# Designing a nanobody against a YdhG-like protein

The starting design is a 117-residue nanobody modelled against a YdhG-like domain-containing protein from *Rhodoluna lacicola*.

Target: MTVIDDYLKTVSPEQRKLLEEVRQEMRRLLPDAEEAISYGLPCFKVPGGVVGGFAANKNFCSYYPFSGTTLGALKSDLANYSQTLSALHFTNEKPLTKKIIKLLVAHRLKQISEGYGKKRPNRSFTANPQGIYLFGP

Starting binder: QVQLAESGGGLVQPGGSLRLSCSASGGIGILFAMGWYRQAPGKQRELVASINMMEDGITNYADSVKGRFTISRDNVEKRVYLEMNNLKPEDTAVYYCNAESDTDDYWGQGTQVTVSS

Backbone model:
């Protein structure tokens, strides 16, 4: 039982099945990653940062790359999916394929290995005047 | 070049209300969350309220402010608001806006809130 199991109990059965497919593929791609909650969202974490997360919304599910550049870098591969600046949308009618999940995860792992992002990783919400973070690791 | 612009602090009587505002500008990247911390003299800085700036708008509140404070957001303007109602003397502090992004974390200069009869 993980924190993502607890999250999935709160979503509709239809979206739960869809998100579980993403989660299982991410487990396959990231066997050593931690299942966690970041910014209120279920996610997969490695030592260098959050690889990706996902959640149910009213009419679709979202994949969150936790990177301002991943969706743009993969624009041609992602052309058939609706997106925002921070999220790639998917549904039962247009699910994320294993290929797409692999591209998203691989791109973000490469970014993490190259030091992309914050100079300091997210931390707990404990008070720290020099590096306080709203949601923590 | 990244700036957090805060406003809305001041002096108010117990039971009163204030509204804080904070906007983020510049090359902030993808904004994950915004919110407020506060620090009273002689105390550690503590989280007051935060809101997810991605899609869900998930909020988080300190127990001491639940039911009295409400955080809200405008994602287009990269702005958050803190409605502070039924203010108490123990809410007196400097309130600091915070923003967390994929590139860094940012802090405002702080705004004083004083609740005094």

Numbering runs sequentially along each chain, with no antibody scheme. All three of the binder's CDR loops meet target Y39. CDR1 also covers the area around target F66 and L85, CDR2 reaches toward Y64 and H89, and CDR3 forms salt bridges with K118.

Nothing here is measured in a lab: structures and outcomes alike come from computer prediction. Each variant is compared with the template, the best design so far.

## 1. I30D

Binder I30, in CDR1, rests against target G68, L85 and S86. Could I30D give a tighter hold?

Result: No, a looser hold is predicted. The binder adopts a different pose, with D30 against target Y39. A charged side chain probably suits the original patch less than a hydrophobic one.

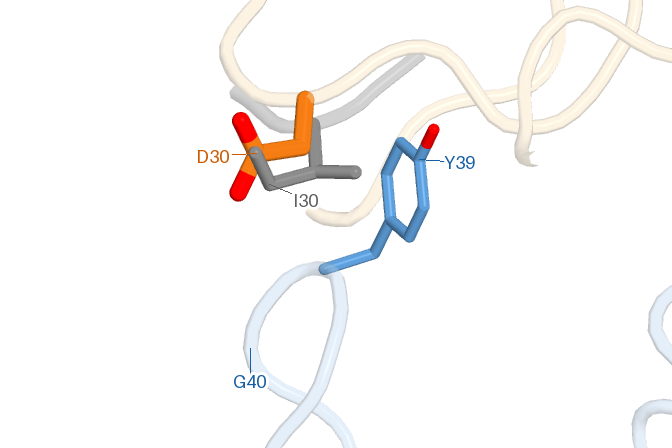
I30D near target Y39 and G40, with the old side chain gray, the new one orange and target residues blue. Each close-up shows one of several predicted models, with close polar atoms joined by dashes; a bond that most other predictions lack is treated as absent in the text.

## 2. E55Q

Binder E55, in CDR2, hydrogen-bonds to target N57, S62, Y64 and H89 and touches A87. Is E55Q expected to increase affinity?

Result: No; a large decrease is expected, and the binder cannot be reliably placed. Glutamine keeps the shape but swaps a charged oxygen for a hydrogen-bond donor, suggesting that this polar cluster needs a carboxylate.

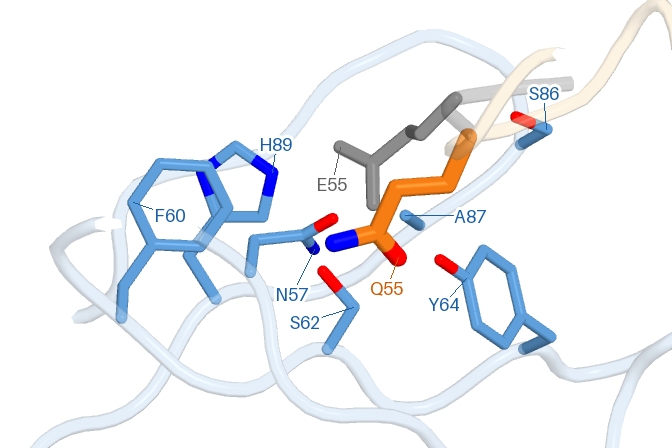
E55Q overlaid on the template's pose, among target N57, S62, Y64 and H89.

## 3. S50K + N52Y

In CDR2, binder S50 has no consistent target contact, while N52 hydrogen-bonds to the backbone of target Y39. Is the effect of S50K + N52Y on affinity positive, negative or null?

Result: Strongly negative in the prediction, with no dependable pose. The larger side chains may crowd the interface or cost the backbone bond, but their effects cannot be separated.

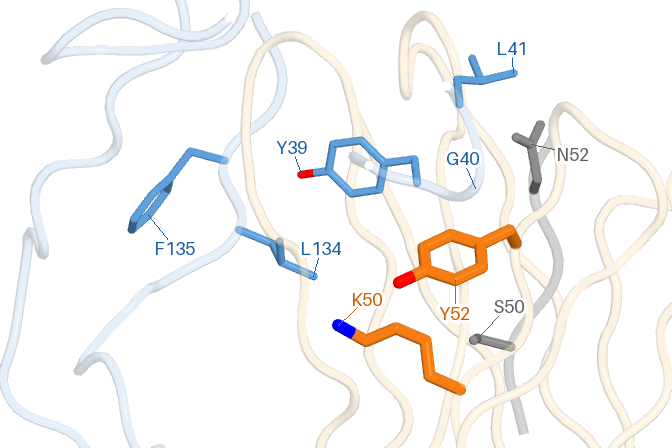
S50K + N52Y near target Y39, G40, L134 and F135.

## 4. D102N

Binder D102, in CDR3, touches target S67 and hydrogen-bonds to the backbones of G68 and K118, the latter through its own backbone. Could D102N tighten the hold?

Result: No, the predicted hold is much looser and the placement uncertain. Asparagine is nearly the same size, so the charged acceptor probably matters.

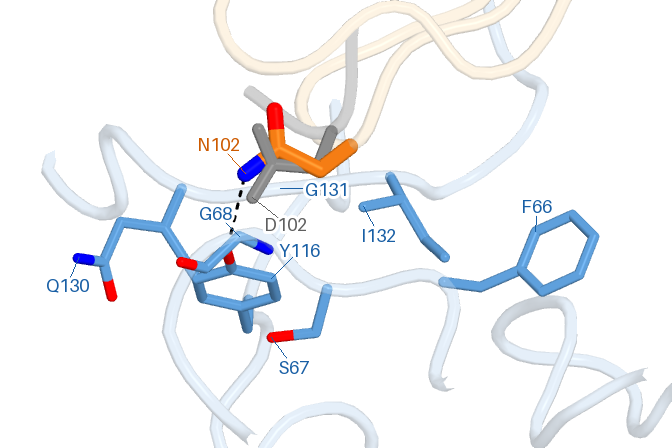
D102N beside target S67, G68 and Y116.

## 5. I58Q

Binder I58, in CDR2, lies against target G40. Is I58Q expected to raise affinity?

Result: No; a steep drop is expected, with no clear binding position. Glycine leaves a flat stretch of backbone exposed, which a nonpolar side chain may cover better than an amide.

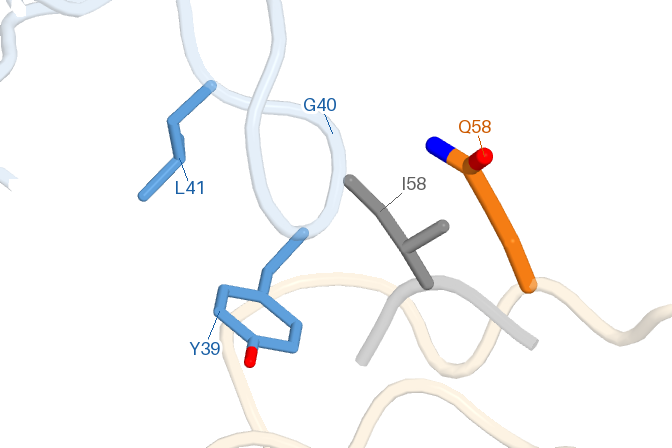
I58Q near target Y39, G40 and L41.

## 6. M54Q + E100L

Binder M54, in CDR2, nestles among target Y39, L41, Y64, F66 and S86. Binder E100, in CDR3, hydrogen-bonds to Y39 and pairs with K118. Is the effect of M54Q + E100L positive, negative or null?

Result: The computed effect is strongly negative, leaving the pose unresolved. Either a polar group in a largely hydrophobic pocket or the loss of the glutamate's bonds could be responsible.

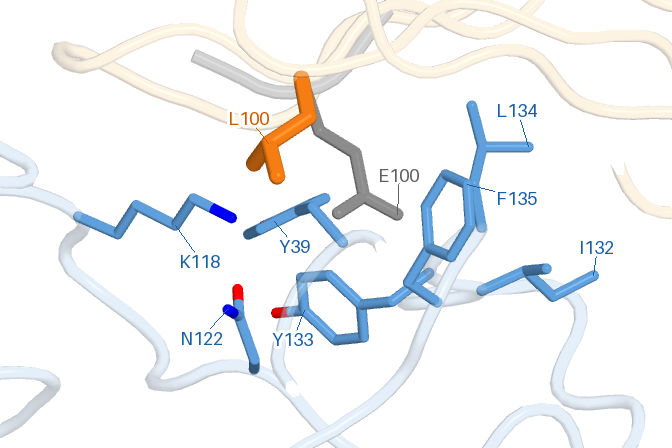
E100L overlaid on the template's pose, near target Y39, K118 and L134.

## 7. N52T

Here N52T alone alters the binder residue that bonds to target Y39's backbone. Could it give a firmer hold?

Result: No, the modelled hold is far weaker, without a trustworthy pose. Threonine is polar but shorter, so the bond probably depends on asparagine's reach and geometry, which tyrosine also fails to match.

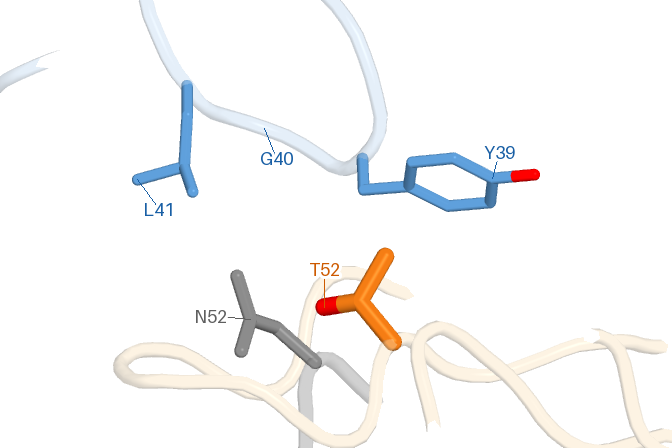
N52T beside target Y39, G40 and L41.

## 8. D102G

D102G removes the binder side chain lying by target S67 and G68. Is it expected to increase affinity?

Result: No; a large loss is expected, and the binder finds no settled position. As with asparagine, the missing carboxylate is a likely cause, and glycine may also loosen the loop.

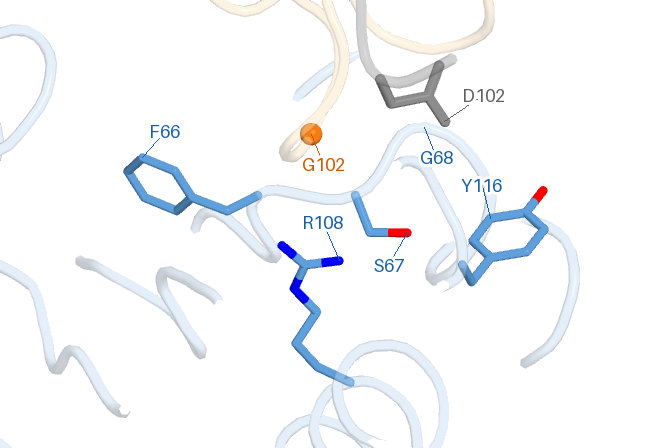
D102G near target S67, G68 and Y116.

## 9. I30W

I30W puts a large aromatic ring where the binder meets target G68, L85 and S86. Is its effect positive, negative or null?

Result: Strongly negative by prediction, with the pose left in doubt. Taken with I30D, this suggests that the patch suits a hydrophobic side chain of modest size.

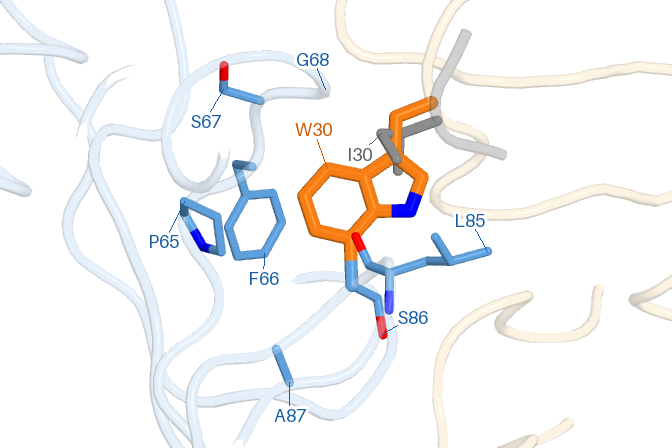
I30W near target G68, L85 and S86.

## 10. F32L + D56G

Binder F32, in CDR1, contacts target Y39 and F66, while D56, in CDR2, only grazes target N57. Could F32L + D56G tighten the hold?

Result: Yes, a much tighter hold is predicted, and this variant becomes the template. L32 keeps Y39 but leaves F66, and G56 makes no lasting contact. Binder I30, N60 and T103 gain contacts with target S67, F135 and Y116, respectively. A smaller residue at 32 or a more pliable CDR2 may let the binder settle closer, but neither edit can be credited alone.

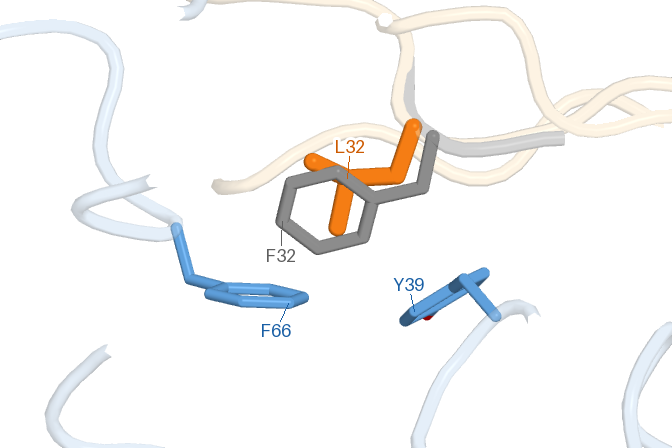
F32L beside target Y39 and F66.

## 11. A33L + E55S

Binder A33, in CDR1, now touches target Y39, L134 and F135, and E55 retains its bonds to the polar cluster. Is A33L + E55S expected to increase affinity?

Result: No; a sharp decrease is expected, with no reliable placement. Losing the carboxylate could be enough, as E55Q suggests, so leucine's share is unknown.

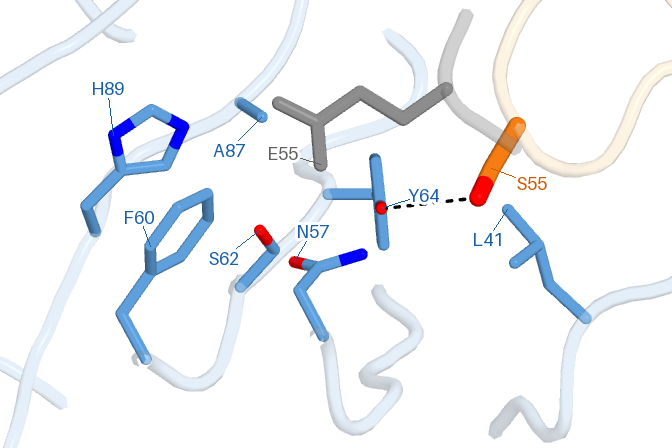
E55S among target N57, S62, Y64 and H89.

## 12. I28T

Binder I28, in CDR1, makes no regular contact with the target. Is the effect of I28T positive, negative or null?

Result: Positive in the prediction, and this variant becomes the template. T28 also stays clear of the target, while binder Y37 loses a hydrogen bond to the backbone of target Y133. The contacts do not explain the gain.

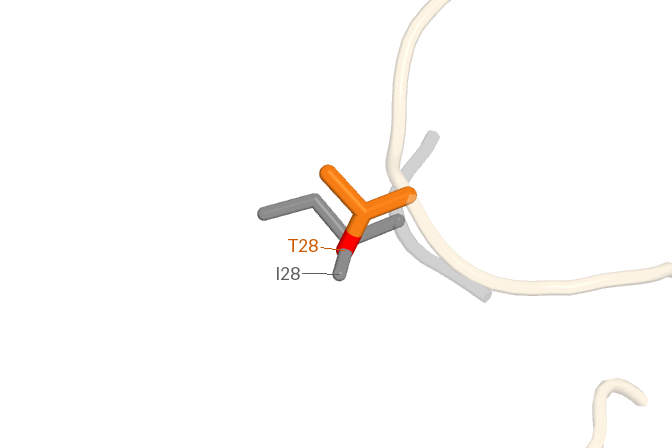
I28T, with no target residue close enough to draw.

## 13. A33V + E55S

Binder A33 sits against target Y39, L134 and F135, and E55 bonds to N57, S62, Y64 and H89. Could A33V + E55S strengthen the hold?

Result: No, a far looser hold is computed, and the pose is unclear. Valine is smaller than leucine, but serine again probably cannot replace the glutamate, obscuring any effect at position 33.

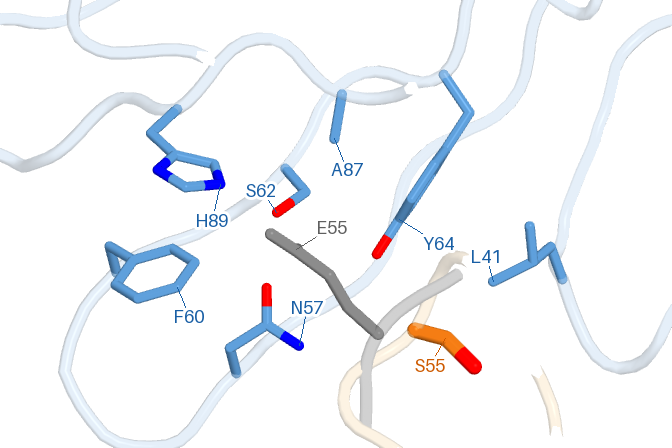
E55S facing target N57, S62, Y64 and H89.

## 14. N52T + M54I

Binder N52 bonds to target Y39's backbone, and M54 fills the pocket lined by Y39, L41, Y64, F66 and S86. Is N52T + M54I expected to raise affinity?

Result: No; a large decrease is expected. The pose shifts: T52 touches Y39 without the bond, and I54 retains only L41. Binder A33 loses target L134 and F135, and binder Y37 its bond to I132, although D102 gains packing against Y116. Branched isoleucine may fit the pocket poorly, but N52T alone already lowers predicted affinity sharply.

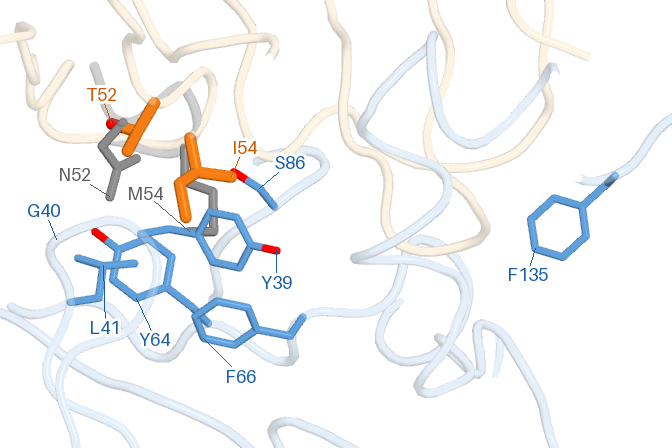
N52T + M54I near target Y39, L41, Y64 and F66.

## 15. I51E

Binder I51, in CDR2, just brushes target F135. Is the effect of I51E positive, negative or null?

Result: The modelled effect is strongly negative, with no convincing pose. So light a contact explains little. This position usually points into a nanobody's core, where a charge could disturb CDR2.

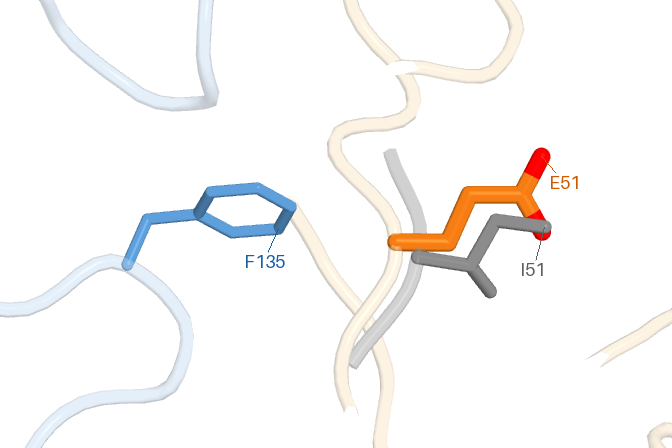
I51E overlaid on the template's pose, near target F135.

## 16. E55G + D102T

Binder E55 engages the polar cluster, while D102 touches target S67 and hydrogen-bonds to Y116 and the backbone of G68. Could E55G + D102T give a tighter hold?

Result: No, the predicted hold is much weaker, and the binder's position is undetermined. Both carboxylates are gone, and the earlier single edits suggest that either loss could suffice.

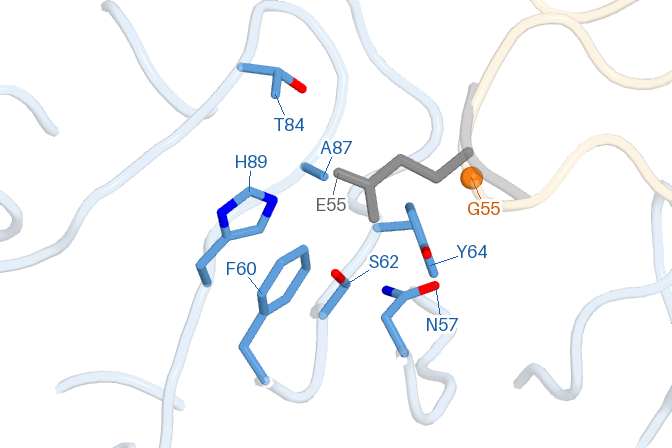
E55G overlaid on the template's pose, near target N57, S62, Y64 and H89.

## The final design

The best design is variant 12, carrying I28T + F32L + D56G. Its interface is confidently modelled, and its predicted binding is far better than the start's.

Final binder: QVQLAESGGGLVQPGGSLRLSCSASGGTGILLAMGWYRQAPGKQRELVASINMMEGGITNYADSVKGRFTISRDNVEKRVYLEMNNLKPEDTAVYYCNAESDTDDYWGQGTQVTVSS

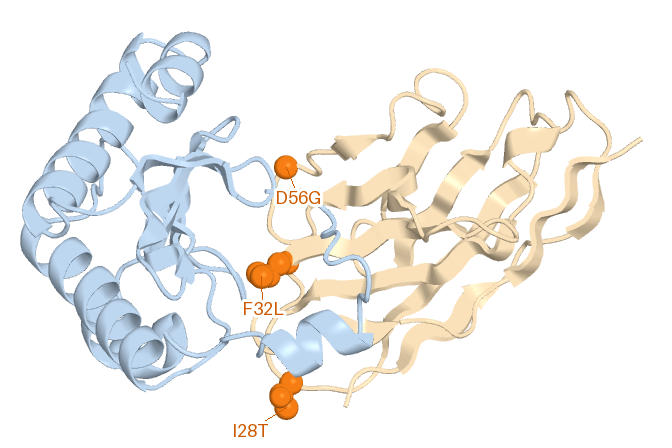
The final complex, with the target pale blue, the binder pale orange and the side chains changed from the start as orange spheres.

## What this target wants

The predictions favor three polar anchors on the binder: E55 for target N57, S62, Y64 and H89; D102 for G68 and Y116; and N52 for the backbone of Y39. Even close substitutes fare badly.

They also favor moderately sized nonpolar side chains: binder I30 by target L85 and S86, and I58 over G40 and L41. Binder M54 fills the aromatic pocket and E100 bonds to target Y39, though neither is tested alone. In the final model, binder A33, Y37, L47, S50 and N60 gather around target L134 and F135, and D105 pairs with K119.

The predicted gains come from L32 and G56 together, and from T28 outside the interface. The changes to avoid are neutralizing either acidic anchor, replacing N52, putting charge or great bulk at 30, making 58 polar, and adding a charge at 51.